# Mutations in a minibinder for a *Babesia duncani* leucine-rich repeat protein

The target was the bifunctional leucine-rich repeat domain superfamily/leucine-rich repeat/U2 small nuclear ribonucleoprotein A of *Babesia duncani*.

Target sequence: MKLTLEIISQARQFLDPTGNRTISLRATKDQYDTIDLSGNNIVKLENFPILPGLKTLIVANNKIAKIGADLADNLPNLTSIVLSGNSISKFADLEPIFRLEHLERLAILDNPVVALEDFYYKVIYNKPCLRYMNFAKVSANDVKAANQLFNMAH

Starting binder sequence: MEENFEKLIKKILKMIKRAGDDIEWIIIFFKDVVNSGDNRAFRELYQLIKQYMKKNKKDDDEIKEFRKLLKIAMEEGDLKEVIREILKKLER

All structures and effects on binding were computed, and none was tested experimentally.

## The binder's helices and the loop before helix 2

Trial 1 put tryptophan in place of the binder's Arg43, a helix 3 residue salt-bridged to target Asp110. The variant's affinity was estimated to be lower than that of its parent, the starting design. Tryptophan found no stable contact, suggesting that its bulk could not replace the charge pair.

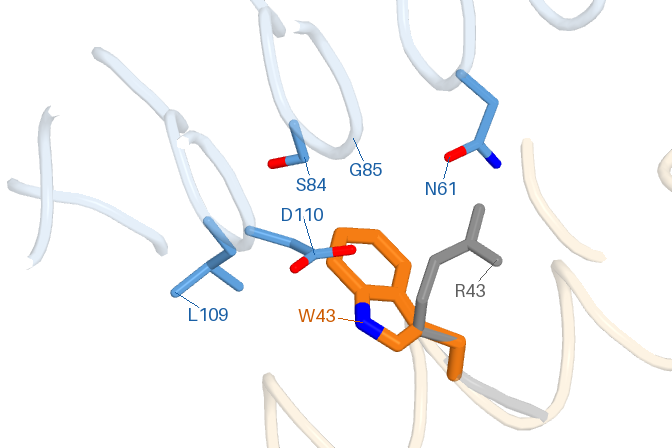
Tryptophan (orange) in place of Arg43 (gray, parent overlaid on the new pose), with target Ser84, Leu109 and Asp110 (blue). Only one of the repeated predictions is pictured each time, with dashes for its possible hydrogen bonds; only those that persist from model to model count as bonds in the text.

Trial 2 placed tyrosine at Phe29 in helix 2, which rested against target Phe135. Modeling suggested that this greatly hindered recognition of the target. No reliable binding mode emerged, perhaps because the site had little room for the added hydroxyl.

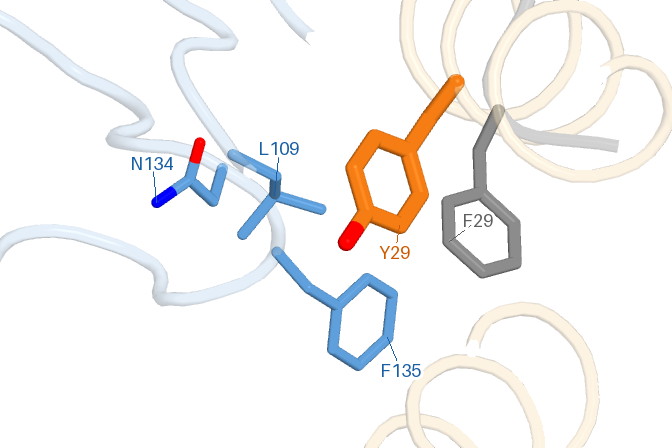
Tyrosine in place of Phe29, with target Leu109, Asn134 and Phe135.

Trial 3 put glycine in place of loop residue Asp22, which formed a salt bridge with target Arg105 and met target Tyr132 through packing and a backbone hydrogen bond. The mutation appeared binding-neutral in the prediction and was not kept. Glycine lost these contacts, but the binder shifted and its Asp21 paired with Arg105, possibly compensating.

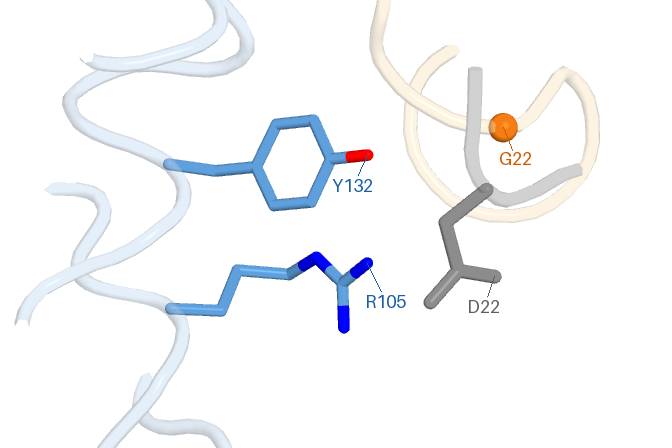
Glycine in place of Asp22, with target Arg105 and Tyr132.

Trial 4 substituted asparagine for the same Asp22, removing the charge facing target Arg105. The predicted association deteriorated. Asparagine only grazed Arg105 and Tyr132, and binder Trp25 lost some packing and a hydrogen bond. The likely cost was a broken salt bridge with no replacement.

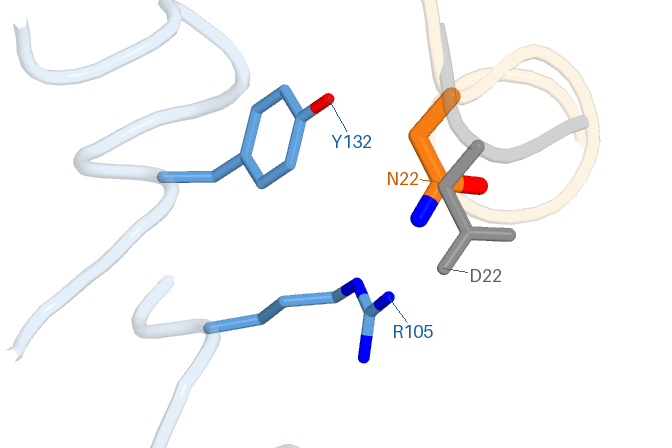
Asparagine in place of Asp22, with target Arg105 and Tyr132.

Trial 5 put glutamate in place of Trp25 in helix 2, which lay across target Ser80, Val82, Arg105, Leu106, Ala107, Tyr132 and Phe135 and hydrogen-bonded to the Asn134 backbone. Estimated affinity fell far below the parent's. The binder could not be docked with confidence, probably because a carboxylate could not cover this broad, partly nonpolar patch.

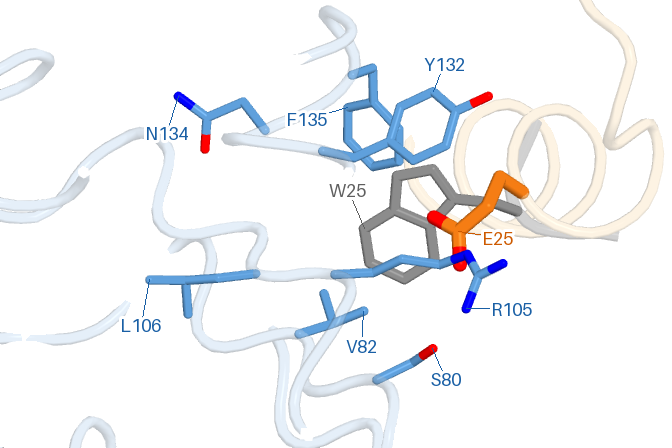
Glutamate in place of Trp25, overlaid on the parent's pose, with target Val82, Arg105 and Phe135.

Trial 6 introduced phenylalanine at Lys55 in helix 3, which only brushed target Lys137. The model suggested poorer recognition. The ring found no lasting partner, and the contacts did not explain the decline.

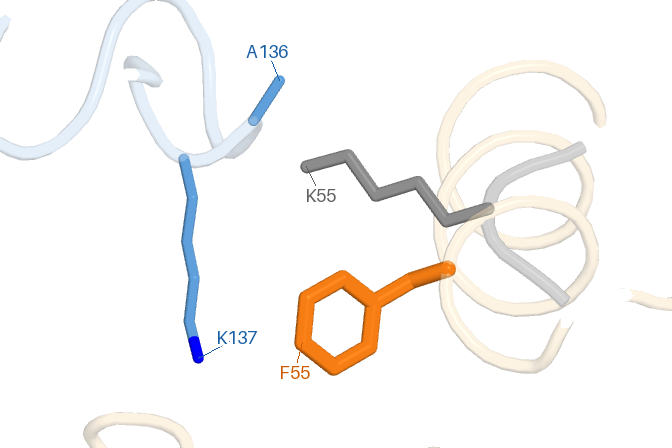
Phenylalanine in place of Lys55, with target Ala136 and Lys137.

Trial 7 put tryptophan in place of Phe29, enlarging the ring against target Phe135. This was predicted to hurt binding severely. As with tyrosine, no dependable pose was found, consistent with limited space.

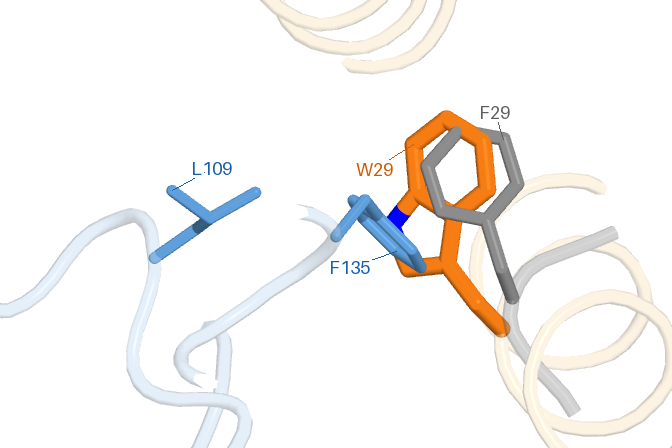
Tryptophan in place of Phe29, with target Leu109 and Phe135.

Trial 8 substituted aspartate for Trp25, the ring covering the patch around target Val82. The modeled association deteriorated sharply. The binder's placement became uncertain, again suggesting that a small, charged group could not stand in for an aromatic surface.

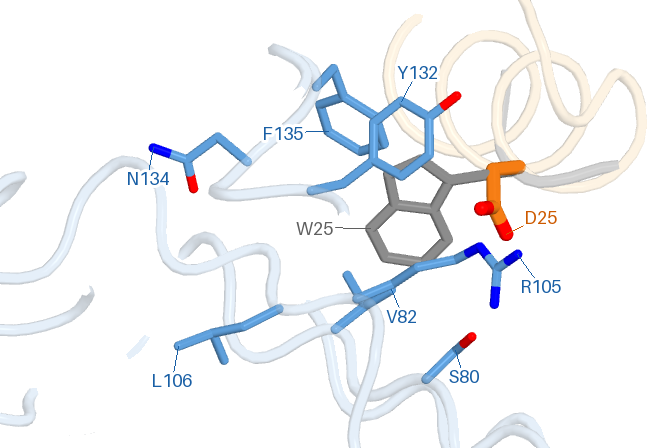
Aspartate in place of Trp25, overlaid on the parent's pose, with target Val82, Arg105 and Phe135.

Trial 9 put threonine in place of Asp22, the partner of target Arg105 and Tyr132. Affinity was estimated to be far lower than the parent's, and no convincing complex formed. Since glycine had been tolerated, charge loss alone seemed an insufficient reason. Threonine's branch next to the backbone may have distorted the loop.

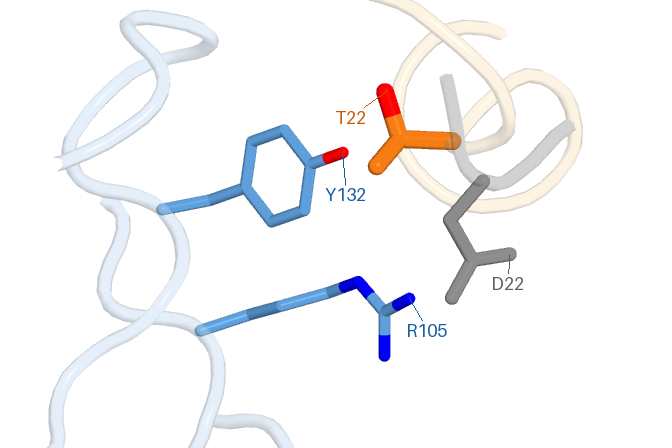
Threonine in place of Asp22, with target Arg105 and Tyr132.

## The helical face opposite target Leu109, Asp110 and Tyr120

Trial 10 placed tyrosine at Lys55, which lay at the edge of contact with target Lys137. Modeling indicated that this hindered recognition. Tyrosine settled against target Tyr120 and Tyr121, and the shifted binder gained packing on target Leu109 and Phe135. The added contacts left the result unexplained.

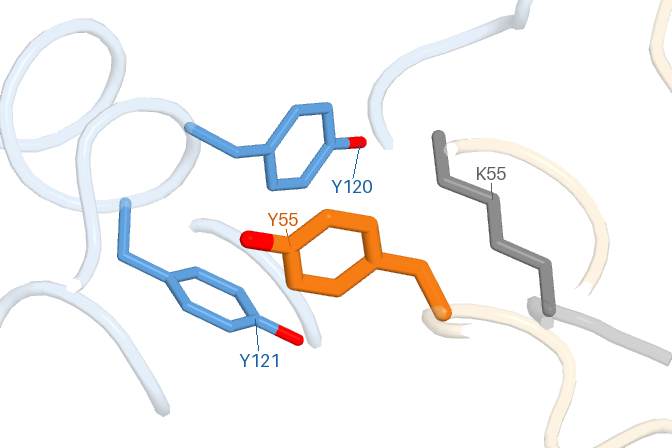
Tyrosine in place of Lys55, parent overlaid on the new pose, with target Tyr120 and Tyr121.

Trial 11 put methionine in place of Glu44 in helix 3, which touched target Leu109 and sat near the like charge of target Asp110. The mutation was predicted to help binding, and this variant became the parent. Methionine only skimmed target Ser84, Leu109 and Asp110, so relief of repulsion was the likelier cause. In the shifted pose, binder Phe29, Asp32 and Ser36 reached target Leu109, Ala60 and Asn61, respectively, while binder Trp25 lost its hydrogen bond.

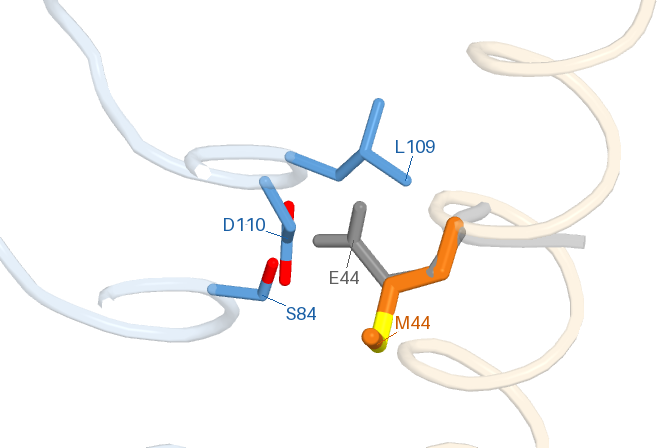
Methionine in place of Glu44, previous parent overlaid on the new pose, with target Ser84, Leu109 and Asp110.

Trial 12, on the Met44 parent, revisited tyrosine in place of Phe29, now against target Leu109 and Phe135. The predicted association weakened. Tyrosine kept both contacts, but binder Ile28 left target Ile58 and the packing of binder Trp25 changed, suggesting that fitting the hydroxyl disturbed helix 2.

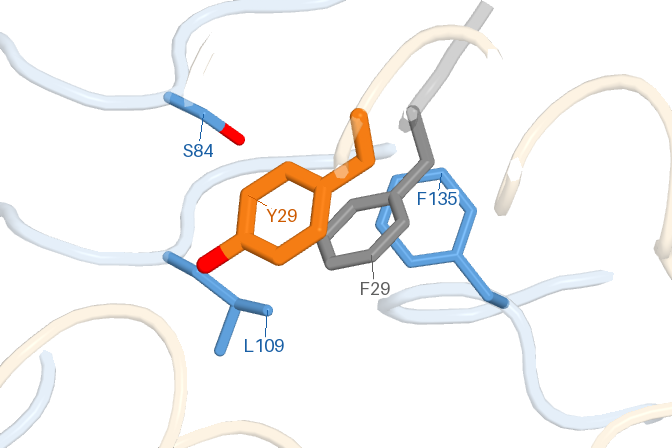
Tyrosine in place of Phe29, with target Ser84, Leu109 and Phe135.

Trial 13 put asparagine in place of Gln47 in helix 3, which hydrogen-bonded to the backbone of target Asp110. Estimated affinity was far lower than the parent's. Asparagine made no steady contact, and binder Ser36 and Arg40 lost hydrogen bonds to target Asn61 and Gly85. Shorter by one methylene, the amide probably could not reach its partner.

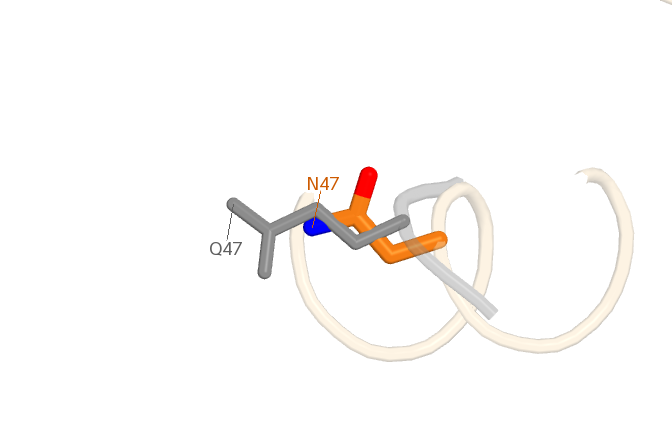
Asparagine in place of Gln47, parent overlaid on the new pose, with no target residue near enough to draw.

Trial 14 substituted glycine for Phe29, deleting the ring against target Leu109 and Phe135. The model suggested little effect on recognition, and the parent was retained. Glycine scarcely reached Phe135, and binder Gln51 lost a hydrogen bond to the target Asn134 backbone. The ring apparently contributed little, although enlarging it had been costly.

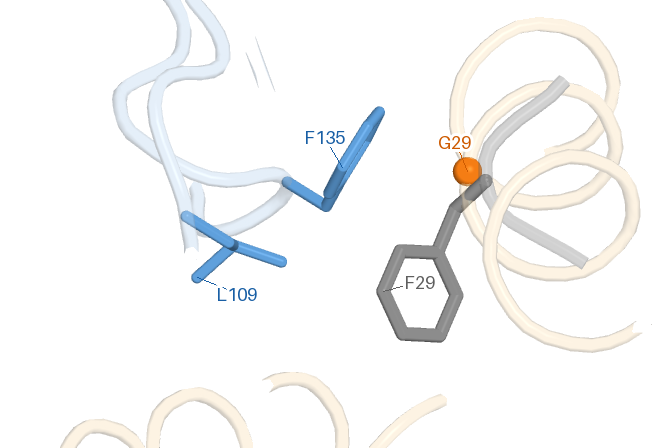
Glycine in place of Phe29, with target Leu109 and Phe135.

Trial 15 put leucine in place of Gln51 in helix 3, which leaned on target Tyr120 and hydrogen-bonded to target Met133 and Asn134. This was predicted to help binding greatly, and Leu51 joined Met44 in the parent. Leucine nestled against target Tyr120 and Ala136, where nonpolar packing probably outweighed hydrogen bonds that had to compete with water. In the binder's loop, Asp21 took over target Arg105 and Tyr132 from Asp22 and gained a backbone hydrogen bond with target Phe135, which may also have contributed.

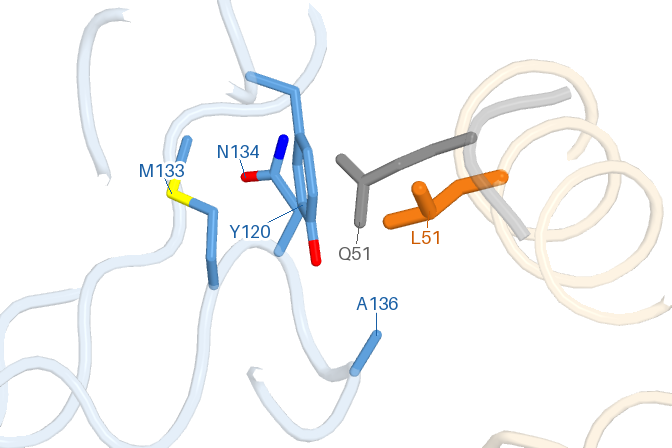
Leucine in place of Gln51, with target Tyr120, Met133, Asn134 and Ala136.

## The surface around target Arg105 and Phe135

Trial 16 put phenylalanine in place of Trp25, which now covered target Thr56, Ser80, Val82, Arg105 and Phe135. The modeled association held, and the parent stayed unchanged. Phenylalanine kept these partners except Val82, and binder Asp22 regained its salt bridge to Arg105. A smaller aromatic ring seemed sufficient.

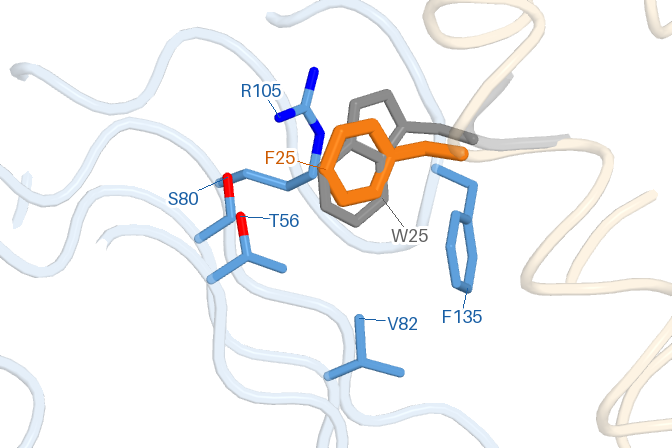
Phenylalanine in place of Trp25, with target Thr56, Ser80, Val82, Arg105 and Phe135.

Trial 17 introduced isoleucine at Asp22, by now only lightly touching target Arg105 and Tyr132. Affinity was estimated to be far below the parent's, with no trustworthy pose. Isoleucine branches at the beta carbon, as threonine does, again pointing to a constraint on loop shape.

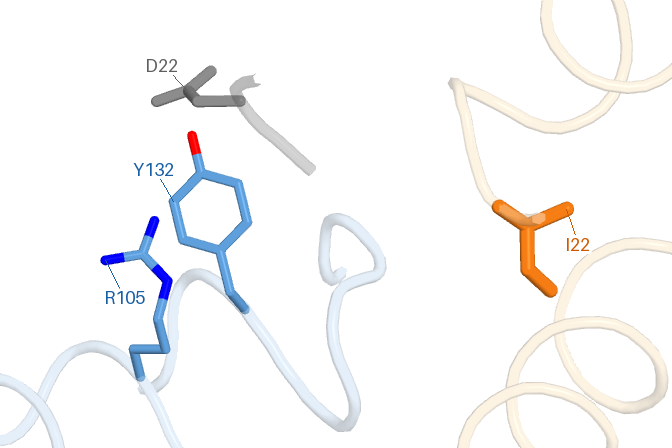
Isoleucine in place of Asp22, overlaid on the parent's pose, with target Arg105 and Tyr132.

Trial 18 repeated glycine in place of Phe29, which still lay against target Leu109 and Phe135. The mutation was predicted to be binding-neutral and was not adopted. Only slight contact with Phe135 remained, while the binder's loop traded its Asp21 salt bridge and other contacts for hydrogen bonds to target Tyr132 and Lys137. The ring again appeared dispensable.

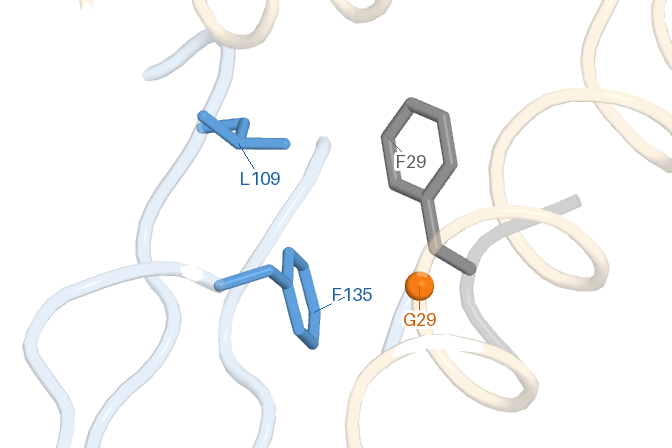
Glycine in place of Phe29, with target Leu109 and Phe135.

## The interface as a whole

The best design carried methionine in place of Glu44 and leucine in place of Gln51, and its predicted binding was far better than the starting design's.

Final binder sequence: MEENFEKLIKKILKMIKRAGDDIEWIIIFFKDVVNSGDNRAFRMLYQLIKLYMKKNKKDDDEIKEFRKLLKIAMEEGDLKEVIREILKKLER

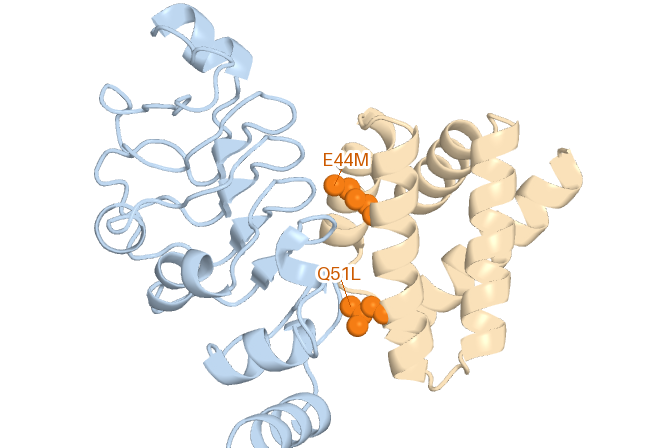
The final complex, with the target pale blue, the binder pale orange, and binder Met44 and Leu51 as orange spheres.

Along the binder's helix 3, the predictions favored a nonpolar side chain at position 51 against target Tyr120 and Ala136. Around target Asp110, they favored arginine at binder position 43, uncharged methionine at 44 and the reach of glutamine at 47. Binder Lys55, which ultimately paired with target Asp142, fared better than aromatic replacements, although these were tried only on the starting design.

On helix 2, the predictions favored an aromatic ring at position 25, over target Ser80, Arg105 and Phe135, while position 29 accepted phenylalanine or glycine. The preceding loop did best with aspartate or glycine at 22, typically with an aspartate facing Arg105. The models argued against acidic residues at binder positions 25 and 44, rings larger than phenylalanine at 29, a shorter amide at 47, and asparagine or, especially, beta-branched residues at 22.